Researcher: This site asks a binder to cover exposed hydrophobic side chains while accommodating the charges and backbone groups among them. The target is a pyridoxamine 5'-phosphate oxidase N-terminal domain-containing protein from Campylobacterota.

Target sequence: MKTLTELLAGFQSVVLGTLGSNGYPFSSYAPFYYDGEEVYIFISNLATHAKNIQSTPRASTLFVEDESKSENIFARKRISLQCDVTSVSREDERFNTIMENFKDKFDAPIVTMLMGMKDFNLYALKPIYGEATFGFGEAYHIGGEKMNTLVIRRGDKGHK

Starting minibinder, 73 residues: MSKKEIIEEALELIEKLLEENKNKIKNEEDEIKYGIKGLKLLKKILKENNVDDVDLNPFAWKIMKIVREIKNE

Modelled complex:
Amino acid sequence: MKTLTELLAGFQSVVLGTLGSNGYPFSSYAPFYYDGEEVYIFISNLATHAKNIQSTPRASTLFVEDESKSENIFARKRISLQCDVTSVSREDERFNTIMENFKDKFDAPIVTMLMGMKDFNLYALKPIYGEATFGFGEAYHIGGEKMNTLVIRRGDKGHK
Amino acid sequence: MSKKEIIEEALELIEKLLEENKNKIKNEEDEIKYGIKGLKLLKKILKENNVDDVDLNPFAWKIMKIVREIKNE
Repeated sequence: MKTLTELLAGFQSVVLGTLGSNGYPFSSYAPFYYDGEEVYIFISNLATHAKNIQSTPRASTLFVEDESKSENIFARKRISLQCDVTSVSREDERFNTIMENFKDKFDAPIVTMLMGMKDFNLYALKPIYGEATFGFGEAYHIGGEKMNTLVIRRGDKGHK
Repeated sequence: MSKKEIIEEALELIEKLLEENKNKIKNEEDEIKYGIKGLKLLKKILKENNVDDVDLNPFAWKIMKIVREIKNE
């Protein structure tokens, strides 16, 4: 059985979809940490995606195979999630634990530098729906109690 | 002046100011300290020029690179 933890281990950043105040989707990206249940991003409140999340606390994520590694550009391997977003306060006991994992995953001095900027906020993206595709005929949606396991989709021929 | 030009001029100013303090940048703790000062100055300049939609992560990387290069001069 494939898990999101195994699949996301190969990514350092995630493409985000957020909702603008004008009702249009906005595409961006961020470095992330995934703890097996939630995707965490640590972003500046100057950025549009942070303002969008603060206004409408929902986001999509796209984890997609690099174009250069794709054998068939029409069938790039990808994982899409729709998430509820919550902020993790600097006073929250889990804030430091999550940020230690960011330091382990990335350049620790740079992460420490960002933590020194009051404008950077930590957000937890909790998947409520997800799909994954690994070429033709290998389609899944995300399931399980924690929304972190892949479930085969029967009869999923409609997206070619 | 464009958003790109404002950012480029801000980074040039930040580099100059960091160079002026090069004798104070001795270790990793100083790198973080002066990295924060540089990034705060960038943020201030962007705000004063009404520049929004700026992801500061790439600039944190760039500023830290500048600070590290100055330390090693």

Modeller: Every structure and effect on binding here is computed, and none is measured. Each variant is compared with its parent, the best design so far.

Researcher: W61, in binder helix 3, rests against target I110. Would you keep the W61P variant or drop it?

Modeller: Keep it; predicted binding improves, so it becomes the parent. Proline still contacts target I110, and binder N57 gains a hydrogen bond to the backbone of target F42. The smaller, rigid ring may let this end of the helix settle better.

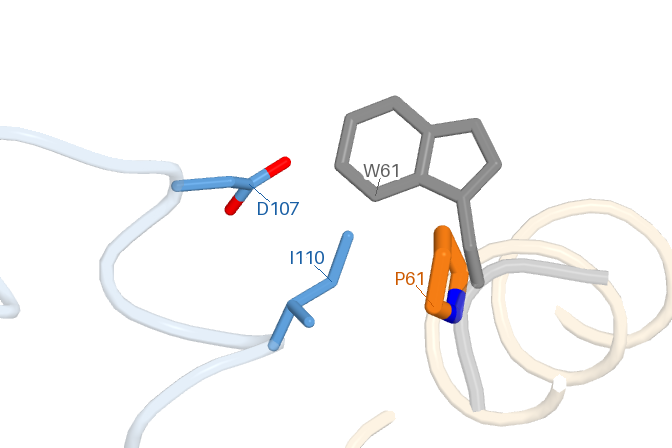
W61P beside target D107 and I110, with the old side chain gray, the new one orange and target residues blue. Each close-up shows one of several predicted models, with close polar atoms joined by dashes; a bond that most other predictions lack is treated as absent in the text.

Researcher: P61E replaces that proline against target I110. Does it improve or worsen binding?

Modeller: It worsens predicted binding greatly, and no reliable pose emerges. A carboxylate probably suits this nonpolar contact less than either proline or tryptophan does.

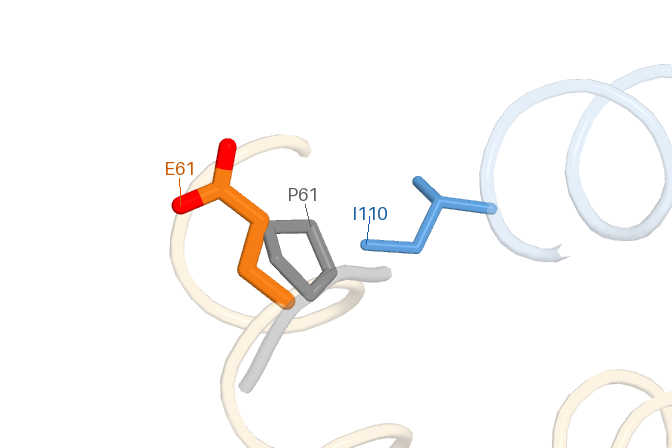
P61E laid onto the parent's pose, near target I110.

Researcher: Binder N57, in helix 3, bonds to the target's F42 backbone and touches its F120. How does N57D change affinity?

Modeller: It probably lowers it in the model. Aspartate contacts target L114 and F120, but the hydrogen bond goes, as does the salt bridge from binder D53 to target K51. Asparagine's amide can donate a hydrogen bond and aspartate cannot, which likely matters here.

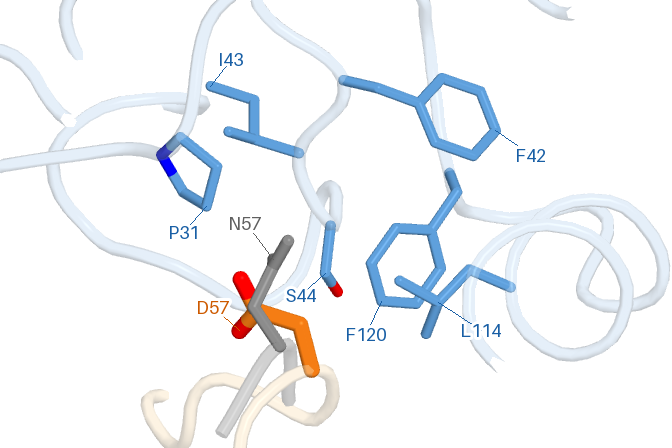
N57D among target P31, F42, L114 and F120.

Researcher: E28, in binder helix 2, lies against target P109. Would you keep E28Y?

Modeller: Drop it; predicted binding suffers badly, and the binder's placement becomes uncertain. Aromatic rings often stack well on proline, but this one may be too bulky for the space.

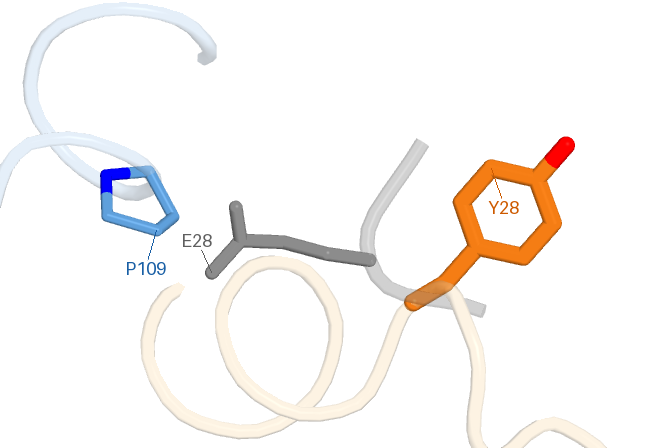
E28Y laid onto the parent's pose, beside target P109.

Researcher: In the same helix, G35 grazes target M113, while binder K43 contacts target L46 and forms a salt bridge with target D119. Does G35I/K43L improve or worsen binding?

Modeller: It worsens it sharply in the prediction, leaving no dependable complex. Crowding at the glycine and loss of the charge pair are both plausible, but this variant cannot separate them.

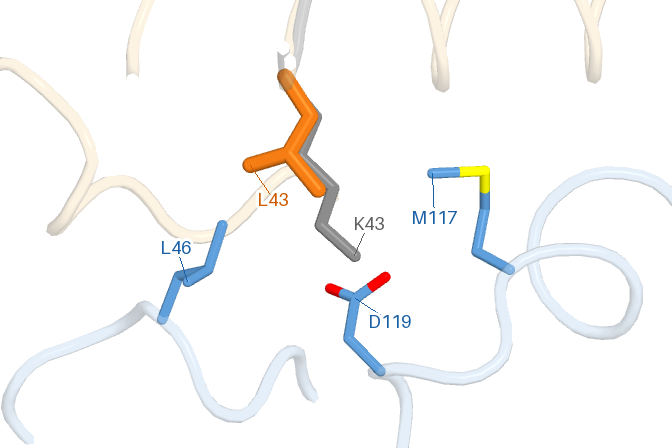
K43L laid onto the parent's pose, with target L46, M117 and D119.

Researcher: K40, also in binder helix 2, leans on target M117. How does K40R change affinity?

Modeller: It is expected to lower it greatly, and no convincing pose remains. The charge is unchanged, so the broad guanidinium group may fit poorly, though the contacts do not explain so large an effect.

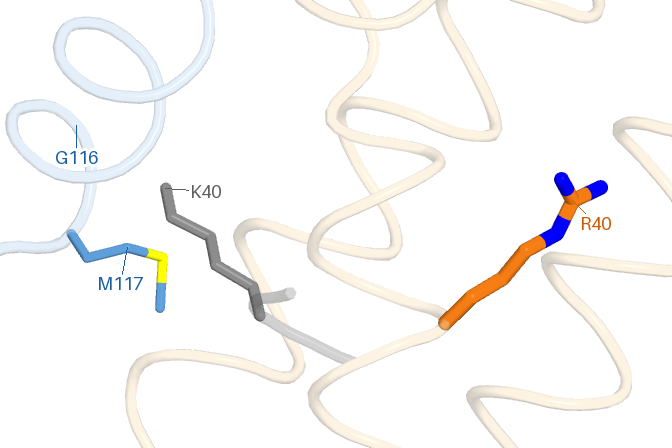
K40R laid onto the parent's pose, near target G116 and M117.

Researcher: D53, in the binder loop between helices 2 and 3, pairs with target K51. Keep D53L or drop it?

Modeller: Drop it; modelled binding suffers severely, with no settled placement. Leucine cannot form the salt bridge, which may help hold this loop against the target.

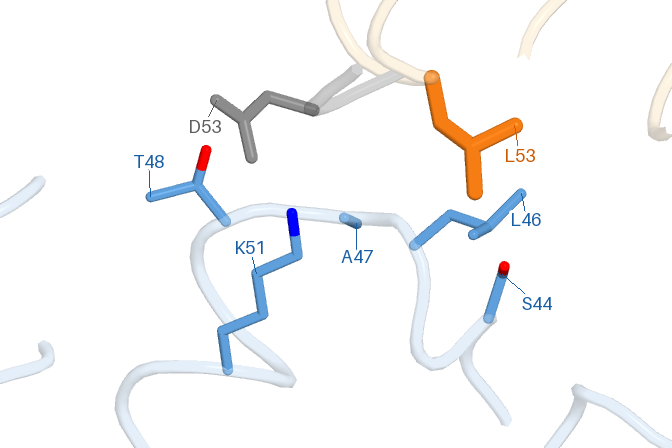
D53L laid onto the parent's pose, near target L46, A47 and K51.

Researcher: M64, in binder helix 3, nestles among target P109, I110 and M113. Can you tell me whether M64Q improves or worsens binding?

Modeller: It worsens predicted binding by a wide margin, and the pose is uncertain. Glutamine has similar reach, so the likely cost is burying a polar amide among hydrophobic side chains.

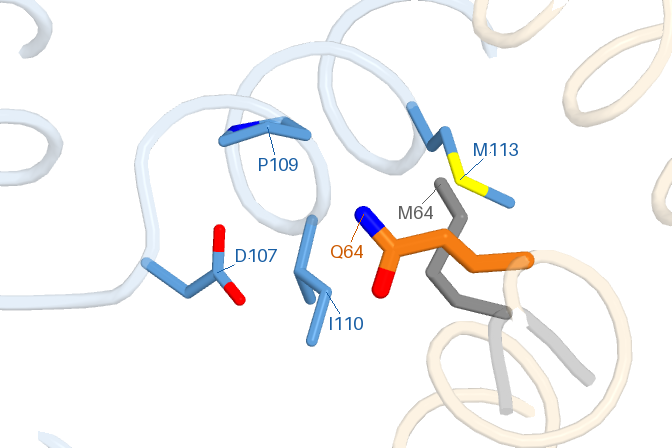
M64Q with target D107, P109, I110 and M113.

Researcher: Neither N23 in binder helix 1 nor F59 in helix 3 touches the target consistently. How does N23G/F59I change affinity?

Modeller: It probably raises it, by the prediction, and both substitutions join W61P in the parent. Neither new residue makes a steady contact. Elsewhere, binder V54 gains a backbone hydrogen bond with target L46, and binder L56 reaches target S44. Binder N57 loses contact with target F120, as do binder A60 and I63 with target M113. The loop may be seating better, but neither substitution can be credited alone.

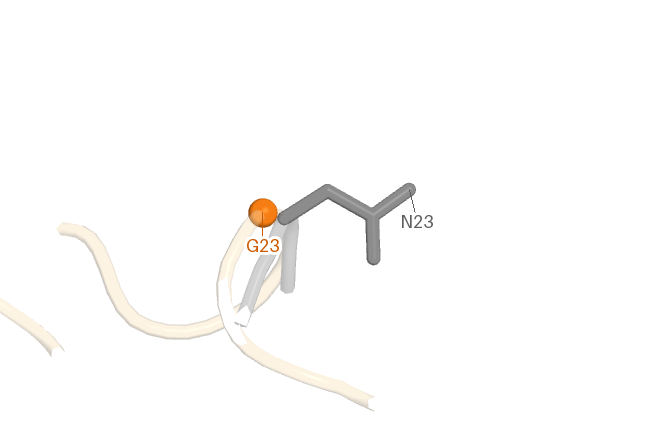
N23G, with no target residue close enough to be drawn.

Researcher: Binder K43 now lies along target L46, M117 and D119, keeping its salt bridge to the aspartate. Would you keep K43I?

Modeller: Drop it; predicted binding suffers. Isoleucine touches only target D119, without pairing its charge, and binder L39 leaves target M113, although binder I36 gains target M117. Lysine seems useful for both its long hydrocarbon stem and its charged tip.

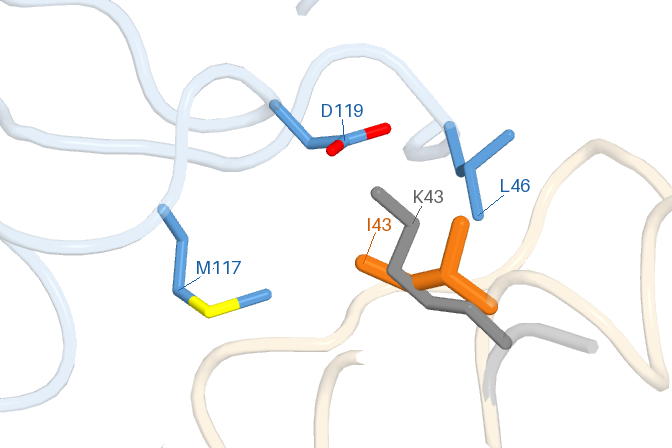
K43I beside target L46, M117 and D119.

Researcher: Binder N57 still bonds to the backbone of target F42. Does N57L improve or worsen binding?

Modeller: It worsens it in the model. Leucine contacts target P31 and F120 but cannot make that bond. Binder D53 and V54 also lose their backbone bonds to target L46, and the D53 salt bridge to target K51 breaks. This suggests that asparagine helps anchor the neighbouring loop.

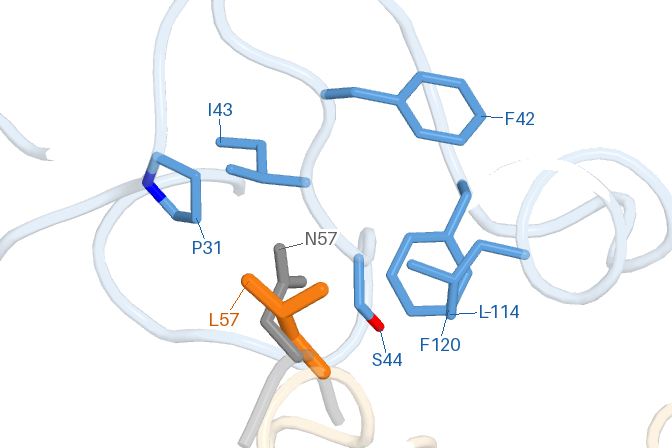
N57L among target P31, F42, L114 and F120.

Researcher: Binder G35 only brushes target M113. How does G35I alone change affinity?

Modeller: Predicted affinity falls steeply, and no trustworthy pose appears. This substitution is therefore damaging even without K43L. The target methionine probably needs the room that glycine leaves.

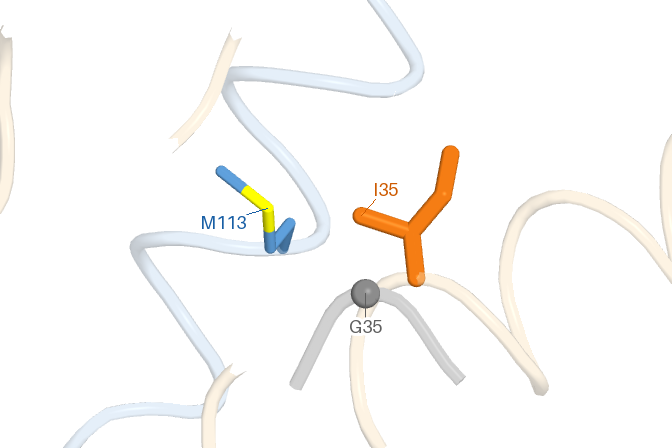
G35I next to target M113.

Researcher: M64W changes the binder methionine lying against target P109, I110 and M113. Keep it or drop it?

Modeller: Drop it; computed binding suffers. Tryptophan keeps those partners, but binder E28 leaves target P109, and binder R68 loses its salt bridge to target D107. The large ring may push nearby parts of the interface apart.

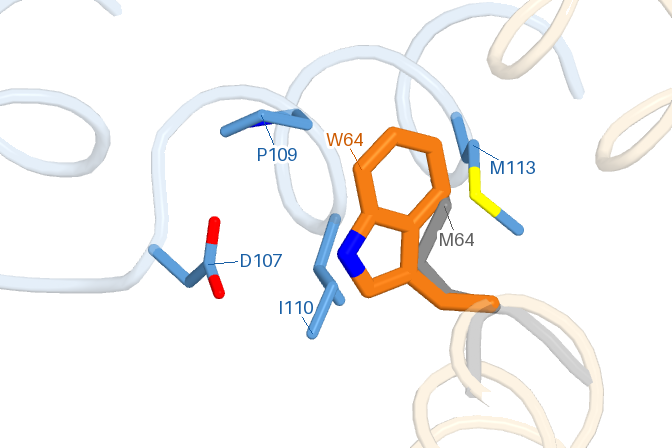
M64W with target D107, P109, I110 and M113.

Researcher: A60, in binder helix 3, sits against target L114. Does A60S improve or worsen binding?

Modeller: It worsens predicted binding greatly, with no well-defined complex. Serine adds just a hydroxyl, but that group may be buried against leucine without a hydrogen-bond partner.

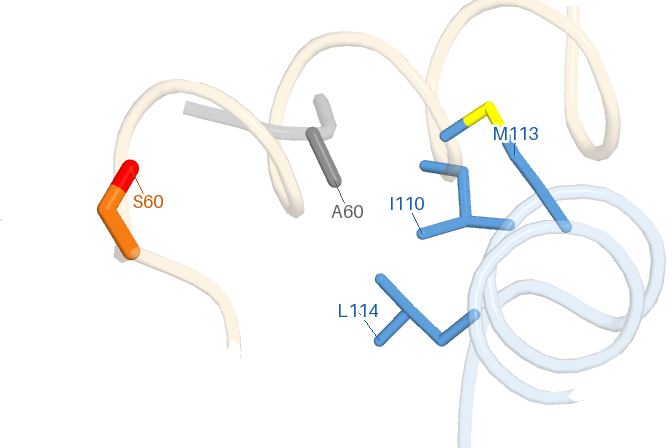
A60S laid onto the parent's pose, near target I110, M113 and L114.

Researcher: L39, in binder helix 2, contacts target M113 and M117. How does L39Y change affinity?

Modeller: It is predicted to lower it a great deal. Tyrosine touches target M117 and F120 and hydrogen-bonds to target D119, but gives up target M113, while binder N57 loses its bond to target F42. The longer side chain apparently disturbs more than its new bond repays.

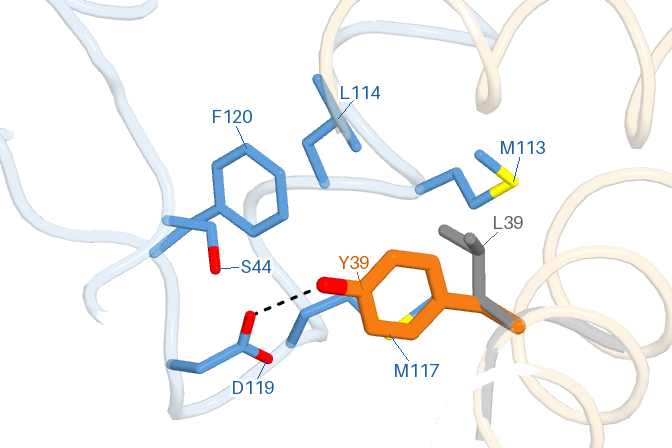
L39Y among target M113, M117, D119 and F120.

Researcher: I36, in binder helix 2, presses on target M113, and binder N57 holds the target's F42 backbone. Would you keep I36A/N57D?

Modeller: Drop it; predicted binding suffers heavily. Alanine only skims target M113 and M117, and aspartate trades the hydrogen bond for faint contact with target Y29, I43, H49 and F120. Binder D53 loses its backbone bond to target L46, and binder A60 leaves target L114. Reduced packing may compound the missing donor, but N57D alone has a different parent, so the share due to I36A is uncertain.

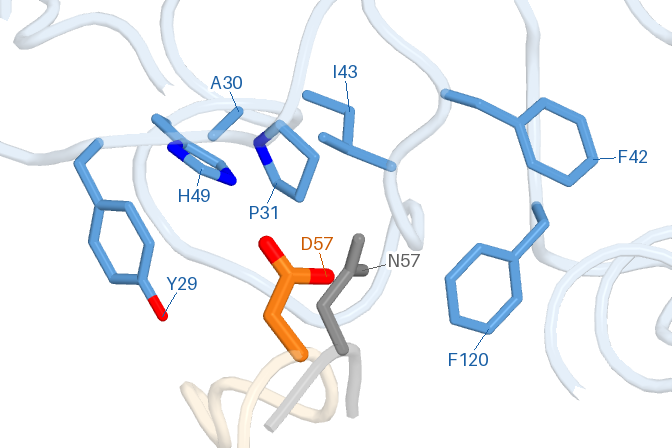
N57D with target Y29, F42, I43, H49 and F120.

Researcher: L56, in the binder loop, meets target S44, L46 and F120. Does L56M improve or worsen binding?

Modeller: It improves predicted binding and is carried into the parent. Methionine has the same partners, so the contacts alone do not explain the gain. Its flexible, unbranched chain may fit them more comfortably.

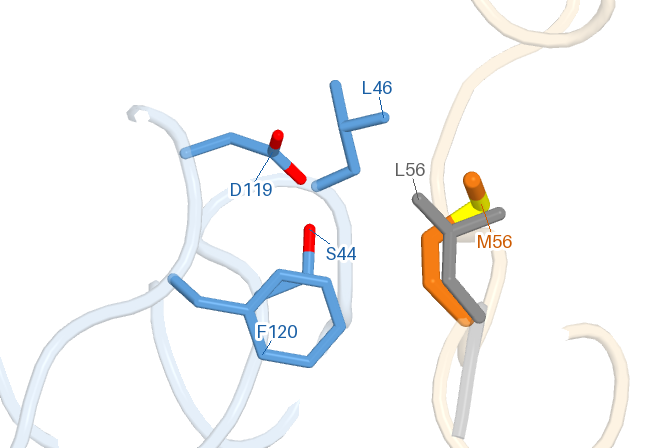
L56M beside target S44, L46, D119 and F120.

Researcher: Its loop neighbour D55 makes only glancing contact with target Y29, A47 and H49. How does D55F change affinity?

Modeller: Expected affinity drops sharply, and the binder has no reliable placement. Such light contacts explain little. Aspartate may stabilize the start of binder helix 3, or the phenyl ring may lack room.

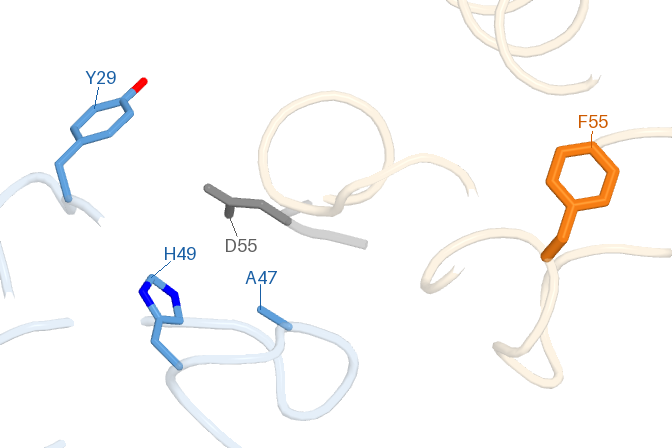
D55F laid onto the parent's pose, near target Y29, A47 and H49.

Researcher: Which design ranks best overall?

Modeller: The one carrying N23G/L56M/F59I/W61P. It is predicted to bind far better than the start, with a confidently modelled interface.

Its sequence: MSKKEIIEEALELIEKLLEENKGKIKNEEDEIKYGIKGLKLLKKILKENNVDDVDMNPIAPKIMKIVREIKNE

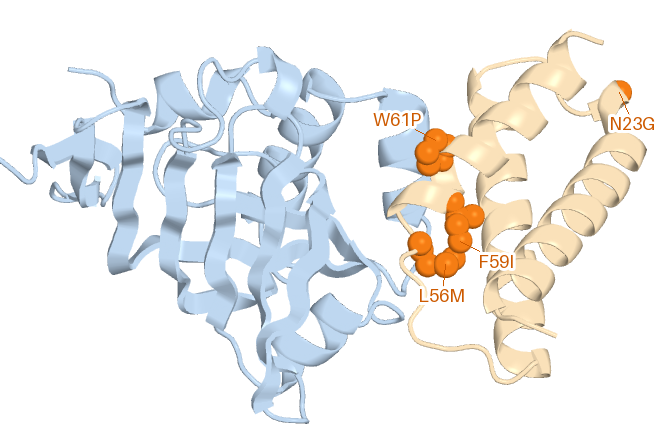
The whole final complex, with the target pale blue, the binder pale orange and side chains that differ from the start as orange spheres.

Researcher: What does this target want from a binder?

Modeller: The predictions favor closely fitted nonpolar side chains over the target's P109, I110, M113, L114 and M117. On the binder, that means I32, I36 and L39 in helix 2, with G35 leaving room, and a small A60, a compact P61 and a flexible M64 in helix 3. Binder E28 and K40 flank this patch, and each is preferred to its bulkier replacement.

Alongside, the predictions favor a loop whose D53 and V54 bond to the target's backbone around L46, with binder M56 against target L46 and F120, and the amide of binder N57 bonding to the target's F42 backbone. Complementary charges complete the modelled interface: binder K43 with target D119, binder D52 and D53 with target K51, and binder R68 with target D107.

They disfavor extra bulk at binder positions 28, 35, 39, 40, 55 and 64, polar groups at 60, 61 and 64, and losing the charge at 43 or 53 or the amide at 57.